The target is a flavin reductase like domain-containing protein from Pseudomonadota.

Target sequence: MSRELRNALSCFATGVTVITARHDDQDFGLTCSSFNSVSLDPAIVLWSINRTSTSKSPILESGGYTVSVLAVEHSELAMKFCRDSHDERFNGVAIERAPSGRAIIEGAVAWFDCDLNGVIAAGDHDILLGKVTEFSSQQDSAGLVFERSRFGRVGEVA

Starting nanobody, numbered sequentially like the target: QVQLQESGGGLVQAGGSLRLSCVASGRTSSLIDFVWFRQAPGKERKFVAAISDGGTTYAESVKGRFTISRDNAKNTVHLQMNSLKPEDTAVYYCHSFDLSTVRGYWGKGTQVTVSS

Co-folded model of the target and the binder:
């Protein structure tokens, strides 16, 4: 294992998302910083999940997932969706429903409703391709940033 | 264009086995994965298993019972289904993502019925 590689990768600032799924009338969710766009036309996004994650099976069995791009106010929520047990993650969390019925984190700066469109094993992760079916964004919300294992926000460069 | 055709479905008693096949035809060189989904009557389509160059992934409900494999030409995929249960009854669909067109393609499905 290379702690040095992990540290180097963490220097790349990312947004923070919560990926949600719904299976057998239950909501599932996990925090994700690997979300990225692939194509605008057709609209394809990707993210990757650790192959041993206990969230992987529910996400796959949902047949699709919804991406909530977190706002700066969501840093505690971001920790909740990576540390809490599955059955406690949604406790006290305000949500809206995407057209798919999957949860959207209330106040998200953007969200994407996706059909599962590809599953590619790649080392210790699976890459999940999603076809975007619906989306929305908020003009005046500031996104949460993750860099060097710390939450932050975008600052202007003078 | 890519076309996917499933075969191998049928009626089988609980505890039995079936082997499904999915044959891809057309411009198949850019297909990067194959995924089996299944859909029971009145239910949503659910993930079963996936294969790509990097390996395989299974739904928890089928792990240890089902095996996905791909032929050397990488245009035919099989799903070996052992220890079948009535809850495995569904239409099984093959799906593949084509990197060159950035599109997913679905087969028409094959019915699997497991009697108790």
């Amino acid at each position: 294992m290379s702690r040095e590689l992990r540290n180097a990768l963490s220097c790349f600032a990312t947004g923070v998302t919560v990926i949600t799924a719904r299976h057998d009338d239950q909501d599932f969710g996990l925090t994700c910083s690997s979300f990225n766009s692939v194509s605008l036309d057709p609209a394809i996004v990707l993210w990757s999940i650790n192959r041993t994650s206990t969230s992987k099976s529910p996400i796959l069995e949902s047949g699709g997932y919804t991406v909530s791009v977190l706002a700066v106010e969501h840093s505690e929520l971001a920790m909740k969706f990576c540390r809490d047990s599955h059955d406690e993650r949604f406790n006290g969390v305000a949500i809206e429903r995407a057209p798919s019925g999957r949860a959207i984190i209330e106040g998200a700066v953007a969200w994407f409703d996706c059909d599962l469109n590809g599953v590619i094993a790649a080392g210790d992760h699976d890459i999940l391709l999603g076809k975007v079916t619906e989306f929305s964004s908020q003009q005046d919300s500031a996104g949460l940033v993750f860099e060097r294992s710390r939450f932050g926000r975008v600052g202007e460069v003078a | 264009q890519v076309q996917l055709q499933e075969s191998g479905g049928g009626l089988v008693q609980a505890g039995g086995s079936l082997r499904l096949s999915c044959v891809a035809s057309g411009r198949t060189s850019s297909l990067i994965d194959f995924v089996w989904f299944r859909q029971a009557p009145g239910k949503e389509r659910k993930f079963v298993a996936a294969i790509s160059d990097g390996g395989t992934t299974y739904a928890e409900s089928v792990k240890g019972r089902f095996t996905i494999s791909r032929d050397n030409a990488k245009n035919t995929v099989h799903l070996q289904m052992n220890s079948l249960k009535p809850e495995d009854t569904a239409v099984y669909y093959c799906h593949s993502f084509d990197l060159s067109t950035v599109r997913g393609y679905w087969g028409k499905g094959t019915q699997v019925t497991v009697s108790s």

All structures and binding effects described here come from computational predictions of the complex, not from measurements.

What happens with G55D, in the nanobody's CDR2?

Prediction: The substitution is strongly deleterious. G55 only grazes the target's A121, yet with aspartate the calculation finds no reliable binding arrangement. The loop may need glycine's flexibility or lack of bulk here.

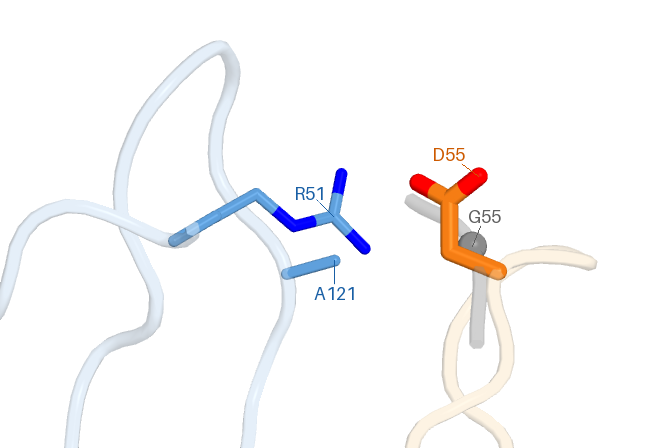
G55D near target R51 and A121, with the old side chain in gray, the new one in orange and target residues in blue. Here and below, any dashes link polar atoms that lie close in one sampled model; the text follows the consensus of the predictions, so the two can differ.

How does F97W, in CDR3, fare?

Prediction: The mutant binds more weakly. F97 rests against target N117 and L129, while tryptophan keeps L129 and trades N117 for I44. The binder gains contacts from D33, T57 and H95 but loses others from V35, K46 and V102. The larger ring seems to rearrange the interface without improving the fit.

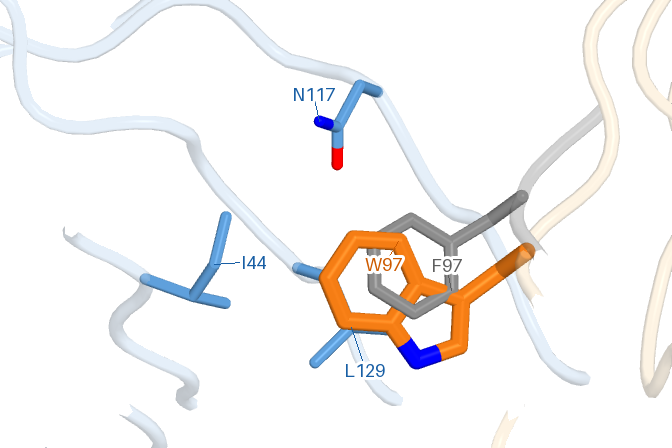
F97W with target I44, N117 and L129.

What does D33L do in CDR1?

Prediction: It is heavily disfavored. D33 hydrogen-bonds to the backbone of target V119, in a strand. Leucine's side chain cannot make that bond, which may be why the mutant has no dependable pose.

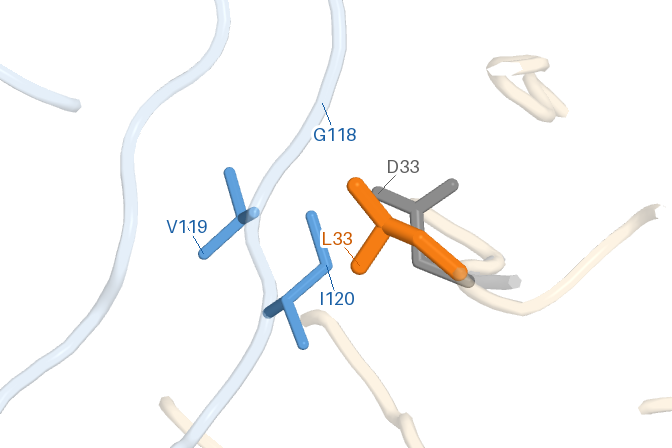
D33L laid onto the earlier design's pose, with target G118, V119 and I120.

What about G54Y, in CDR2?

Prediction: Binding is much weaker. Like its neighbor, G54 just brushes target A121, and replacing it leaves the complex uncertain. A large ring may crowd the target or distort the loop.

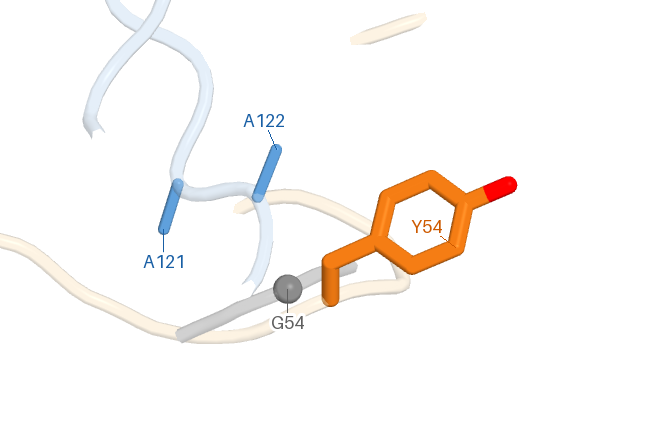
G54Y with target A121 and A122.

How does CDR3 respond to T101I?

Prediction: The change is deleterious. T101 makes marginal contact with P42 in a target loop, and isoleucine finds no consistent partner, so its extra hydrophobic surface appears unused. Elsewhere, binder T57 and F97 gain packing, while V35 loses its packing on target V119 and K46 its hydrogen bond to target H23.

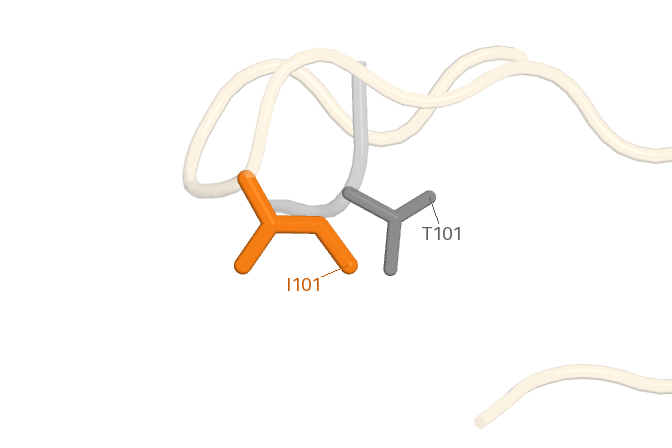
T101I, with no target residue close enough to draw.

What is the effect of T56D, in CDR2?

Prediction: The mutant binds more tightly and becomes the incumbent, the best design so far. Position 56 hydrogen-bonds to target R51 through its own backbone both before and after. The differences lie nearby: binder T57 switches its hydrogen bond from target D126 to K56, and the backbone of binder E60 gains one to target E61. The negative charge may suit the neighborhood of the target's R51 and K56, although no salt bridge appears.

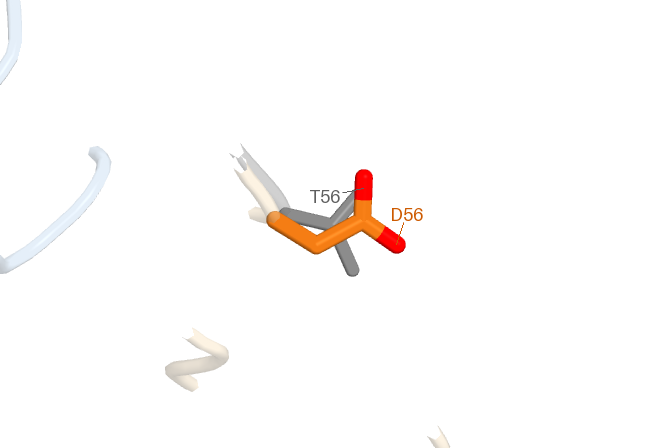
T56D, with no target residue close enough to draw.

With T56D in place, what does D33I do?

Prediction: It is strongly disfavored. Isoleucine, like leucine, lacks a polar group to replace D33's bond to the backbone of target V119, and again no convincing complex emerges. Both results suggest that a greasy side chain is a poor match for this stretch of backbone.

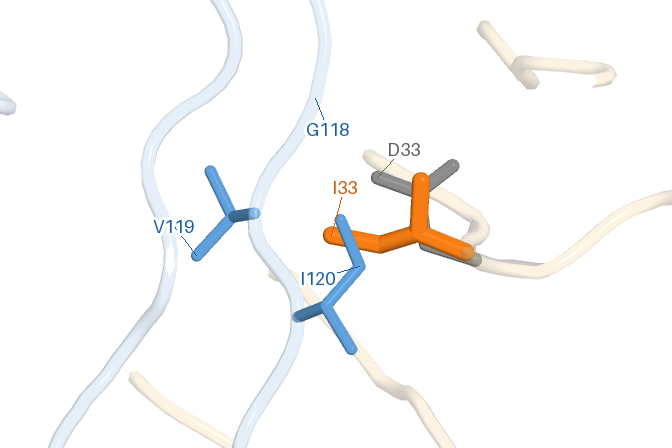
D33I laid onto the earlier design's pose, with target G118, V119 and I120.

How does A50Y, in CDR2, compare with the incumbent?

Prediction: It binds far more weakly. A50 sets its methyl group against target V119, whereas the tyrosine mutant cannot be placed with confidence. There is probably too little room for a ring.

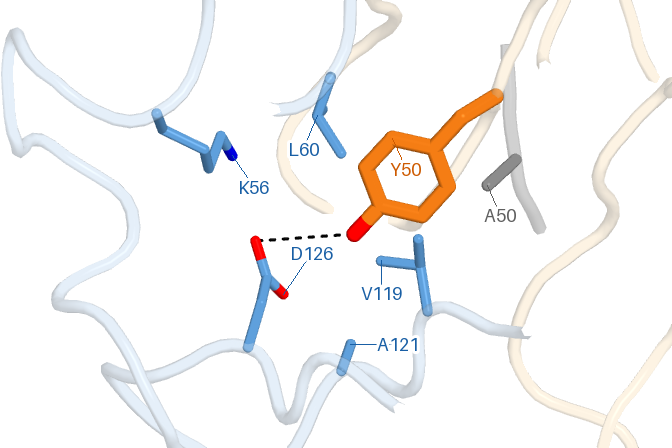
A50Y with target K56, L60, V119, A121 and D126.

And A50Q, at the same position?

Prediction: This too is highly deleterious. Glutamine is slimmer and more flexible than tyrosine, but alanine's packing on target V119 still gives way to an uncertain pose. Size is the simplest explanation for both results.

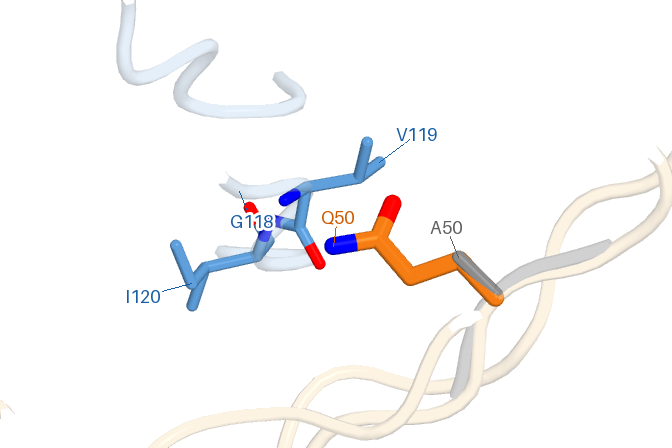
A50Q laid onto the earlier design's pose, with target G118, V119 and I120.

What comes of S52N, in CDR2?

Prediction: The calculation strongly disfavors it. S52 lies against target I120 and hydrogen-bonds to the backbone of A121. Asparagine can also form hydrogen bonds, but the mutant has no trustworthy binding mode, perhaps because the amide is too large for the space the hydroxyl occupies.

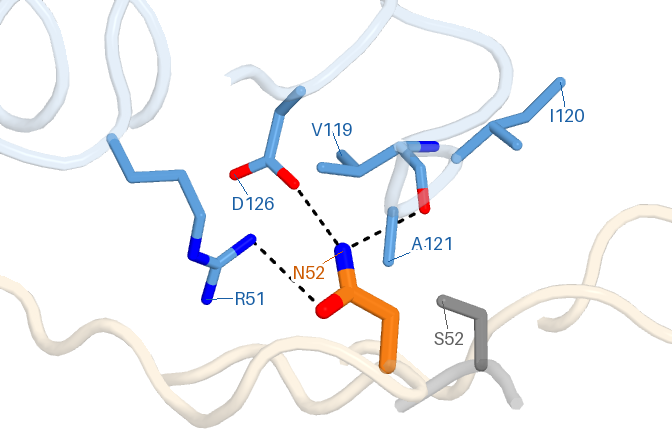
S52N with target R51, V119, I120, A121 and D126.

What does A59I do at the end of CDR2?

Prediction: Binding is weaker. Both alanine and isoleucine touch E61 on a target helix, but the mutant loses the hydrogen bond from the backbone of binder E60 to that same glutamate. The branched side chain may hold the two surfaces apart.

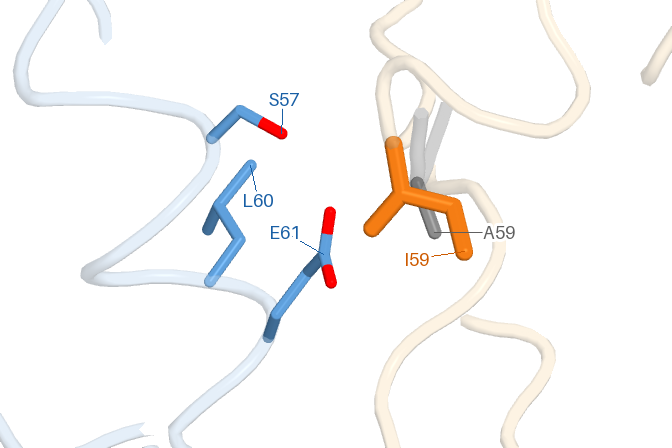
A59I with target S57, L60 and E61.

How does T57N, in CDR2, turn out?

Prediction: It is beneficial, and T56D/T57N becomes the incumbent. Threonine hydrogen-bonds to target K56. Asparagine keeps that bond, restores the one to target D126 that was lost with T56D, and packs against target L60. Its amide carries both a donor and an acceptor, which plausibly lets it serve the aspartate and the lysine at once.

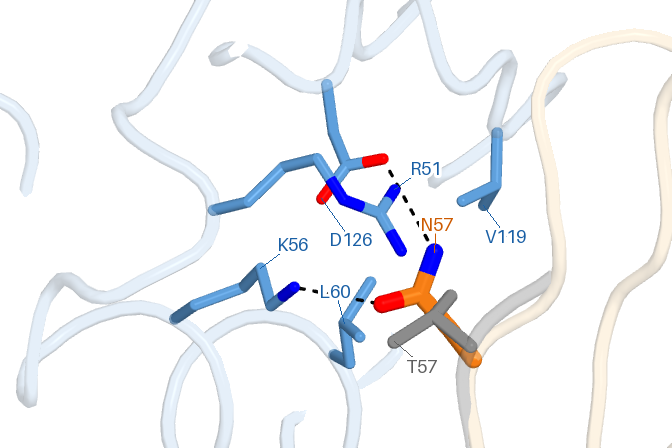
T57N with target R51, K56, L60, V119 and D126.

What happens with D33S, in CDR1?

Prediction: The substitution is favored and carried forward, making D33S/T56D/T57N the incumbent. Serine, like the aspartate it replaces, sits against target G118 and hydrogen-bonds to the backbone of V119, so the contacts alone do not explain the gain. A neutral hydroxyl may be cheaper to bury than a carboxylate, while keeping the bond that leucine and isoleucine cannot make.

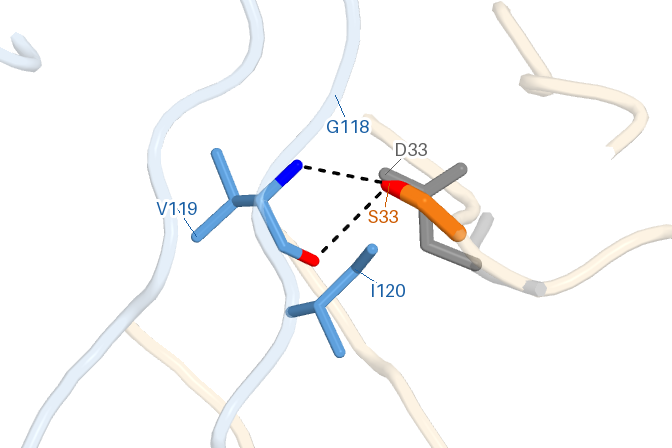
D33S with target G118, V119 and I120.

What is the effect of V35L, at the edge of CDR1?

Prediction: It is about neutral, and the incumbent keeps valine. In this background V35 hardly reaches target V119. The longer leucine meets target L116 and G118, but binder S33 loses its packing on G118, so the gain and loss may cancel.

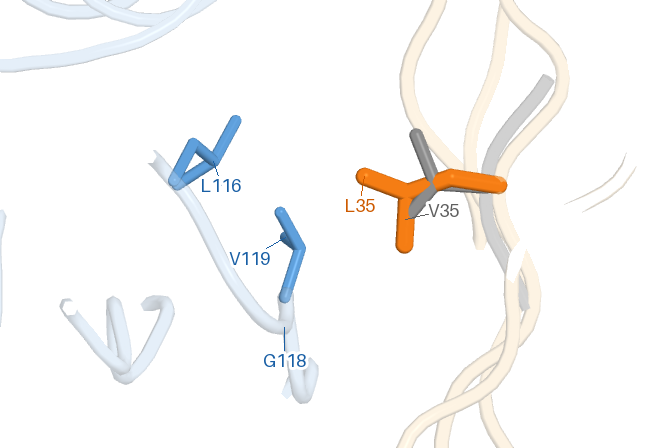
V35L with target L116, G118 and V119.

How does I32L, in CDR1, fare?

Prediction: The mutant binds much more weakly. Both isomers pack against target I120, and the only contact lost is between binder S33 and target G118. That hardly explains so large a drop, since V35L loses the same contact without a penalty. Isoleucine's branching close to the backbone may help shape the loop.

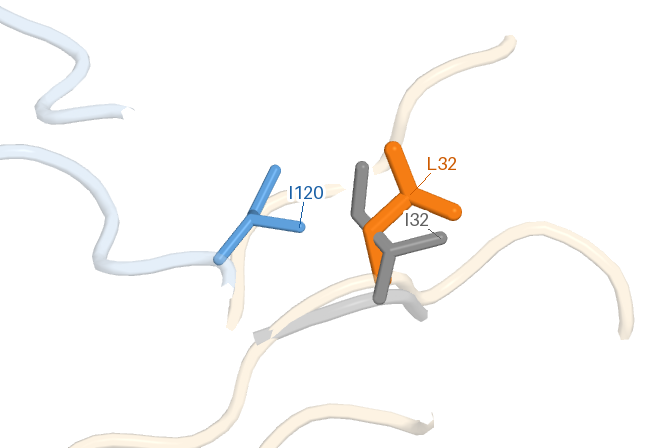
I32L with target I120.

What about S52D, in CDR2?

Prediction: It is severely deleterious, with no well-defined complex. Serine's hydroxyl can donate or accept a hydrogen bond at the backbone of target A121, whereas aspartate can only accept and brings more bulk and a charge next to target I120. Since neutral asparagine fares badly too, size or geometry is the likelier common cause.

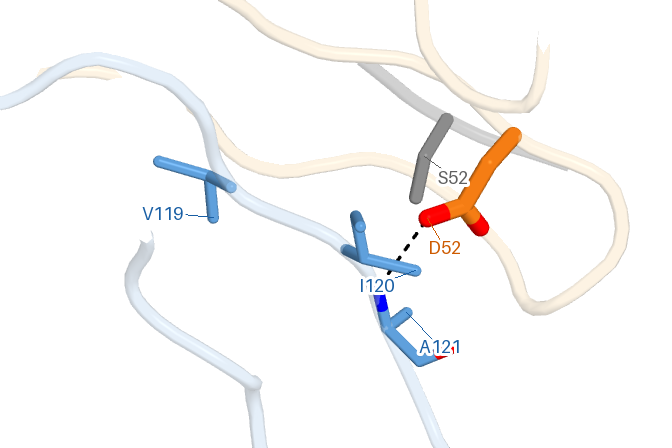
S52D with target V119, I120 and A121.

The best design overall is D33S/T56D/T57N. It has a confidently modelled interface and is predicted to bind far more tightly than the starting nanobody.

Final sequence: QVQLQESGGGLVQAGGSLRLSCVASGRTSSLISFVWFRQAPGKERKFVAAISDGGDNYAESVKGRFTISRDNAKNTVHLQMNSLKPEDTAVYYCHSFDLSTVRGYWGKGTQVTVSS

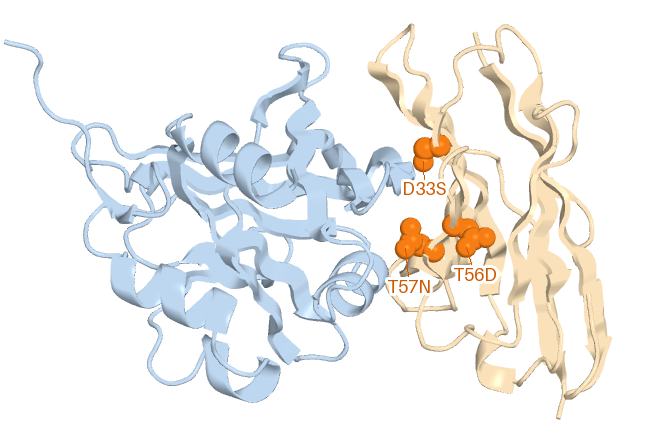
The whole final complex, with the target in pale blue, the binder in pale orange and the side chains that differ from the start as orange spheres.

The predictions favor a binder that fits closely along the target strand from N117 to A121. Small polar side chains suit its backbone, with binder S33 bonding to V119 and binder S52 to A121. Its hydrophobic side chains are met by binder A50 on V119 and binder I32 on I120, where even a swap to leucine is costly.

Around the target's R51, K56 and D126, the calculation prefers polar partners: aspartate at binder position 56, and asparagine at 57 to link K56 and D126. A small residue at binder position 59 seems to let the backbone of binder E60 reach target E61. Binder F47 on target L60, H95 on N117, F97 on L129, and V102 on P42 and I44 complete the interface, although only position 97 among these is varied.

The main thing the predictions warn against is added bulk at binder positions 50, 52, 59 and 97. They also disfavor isoleucine or leucine at 33, isoleucine at 101, and the replacements tried for G54 and G55. Leucine at 35 is tolerated but brings no net gain. The modelled improvements all come from modest polar substitutions at positions already touching the target.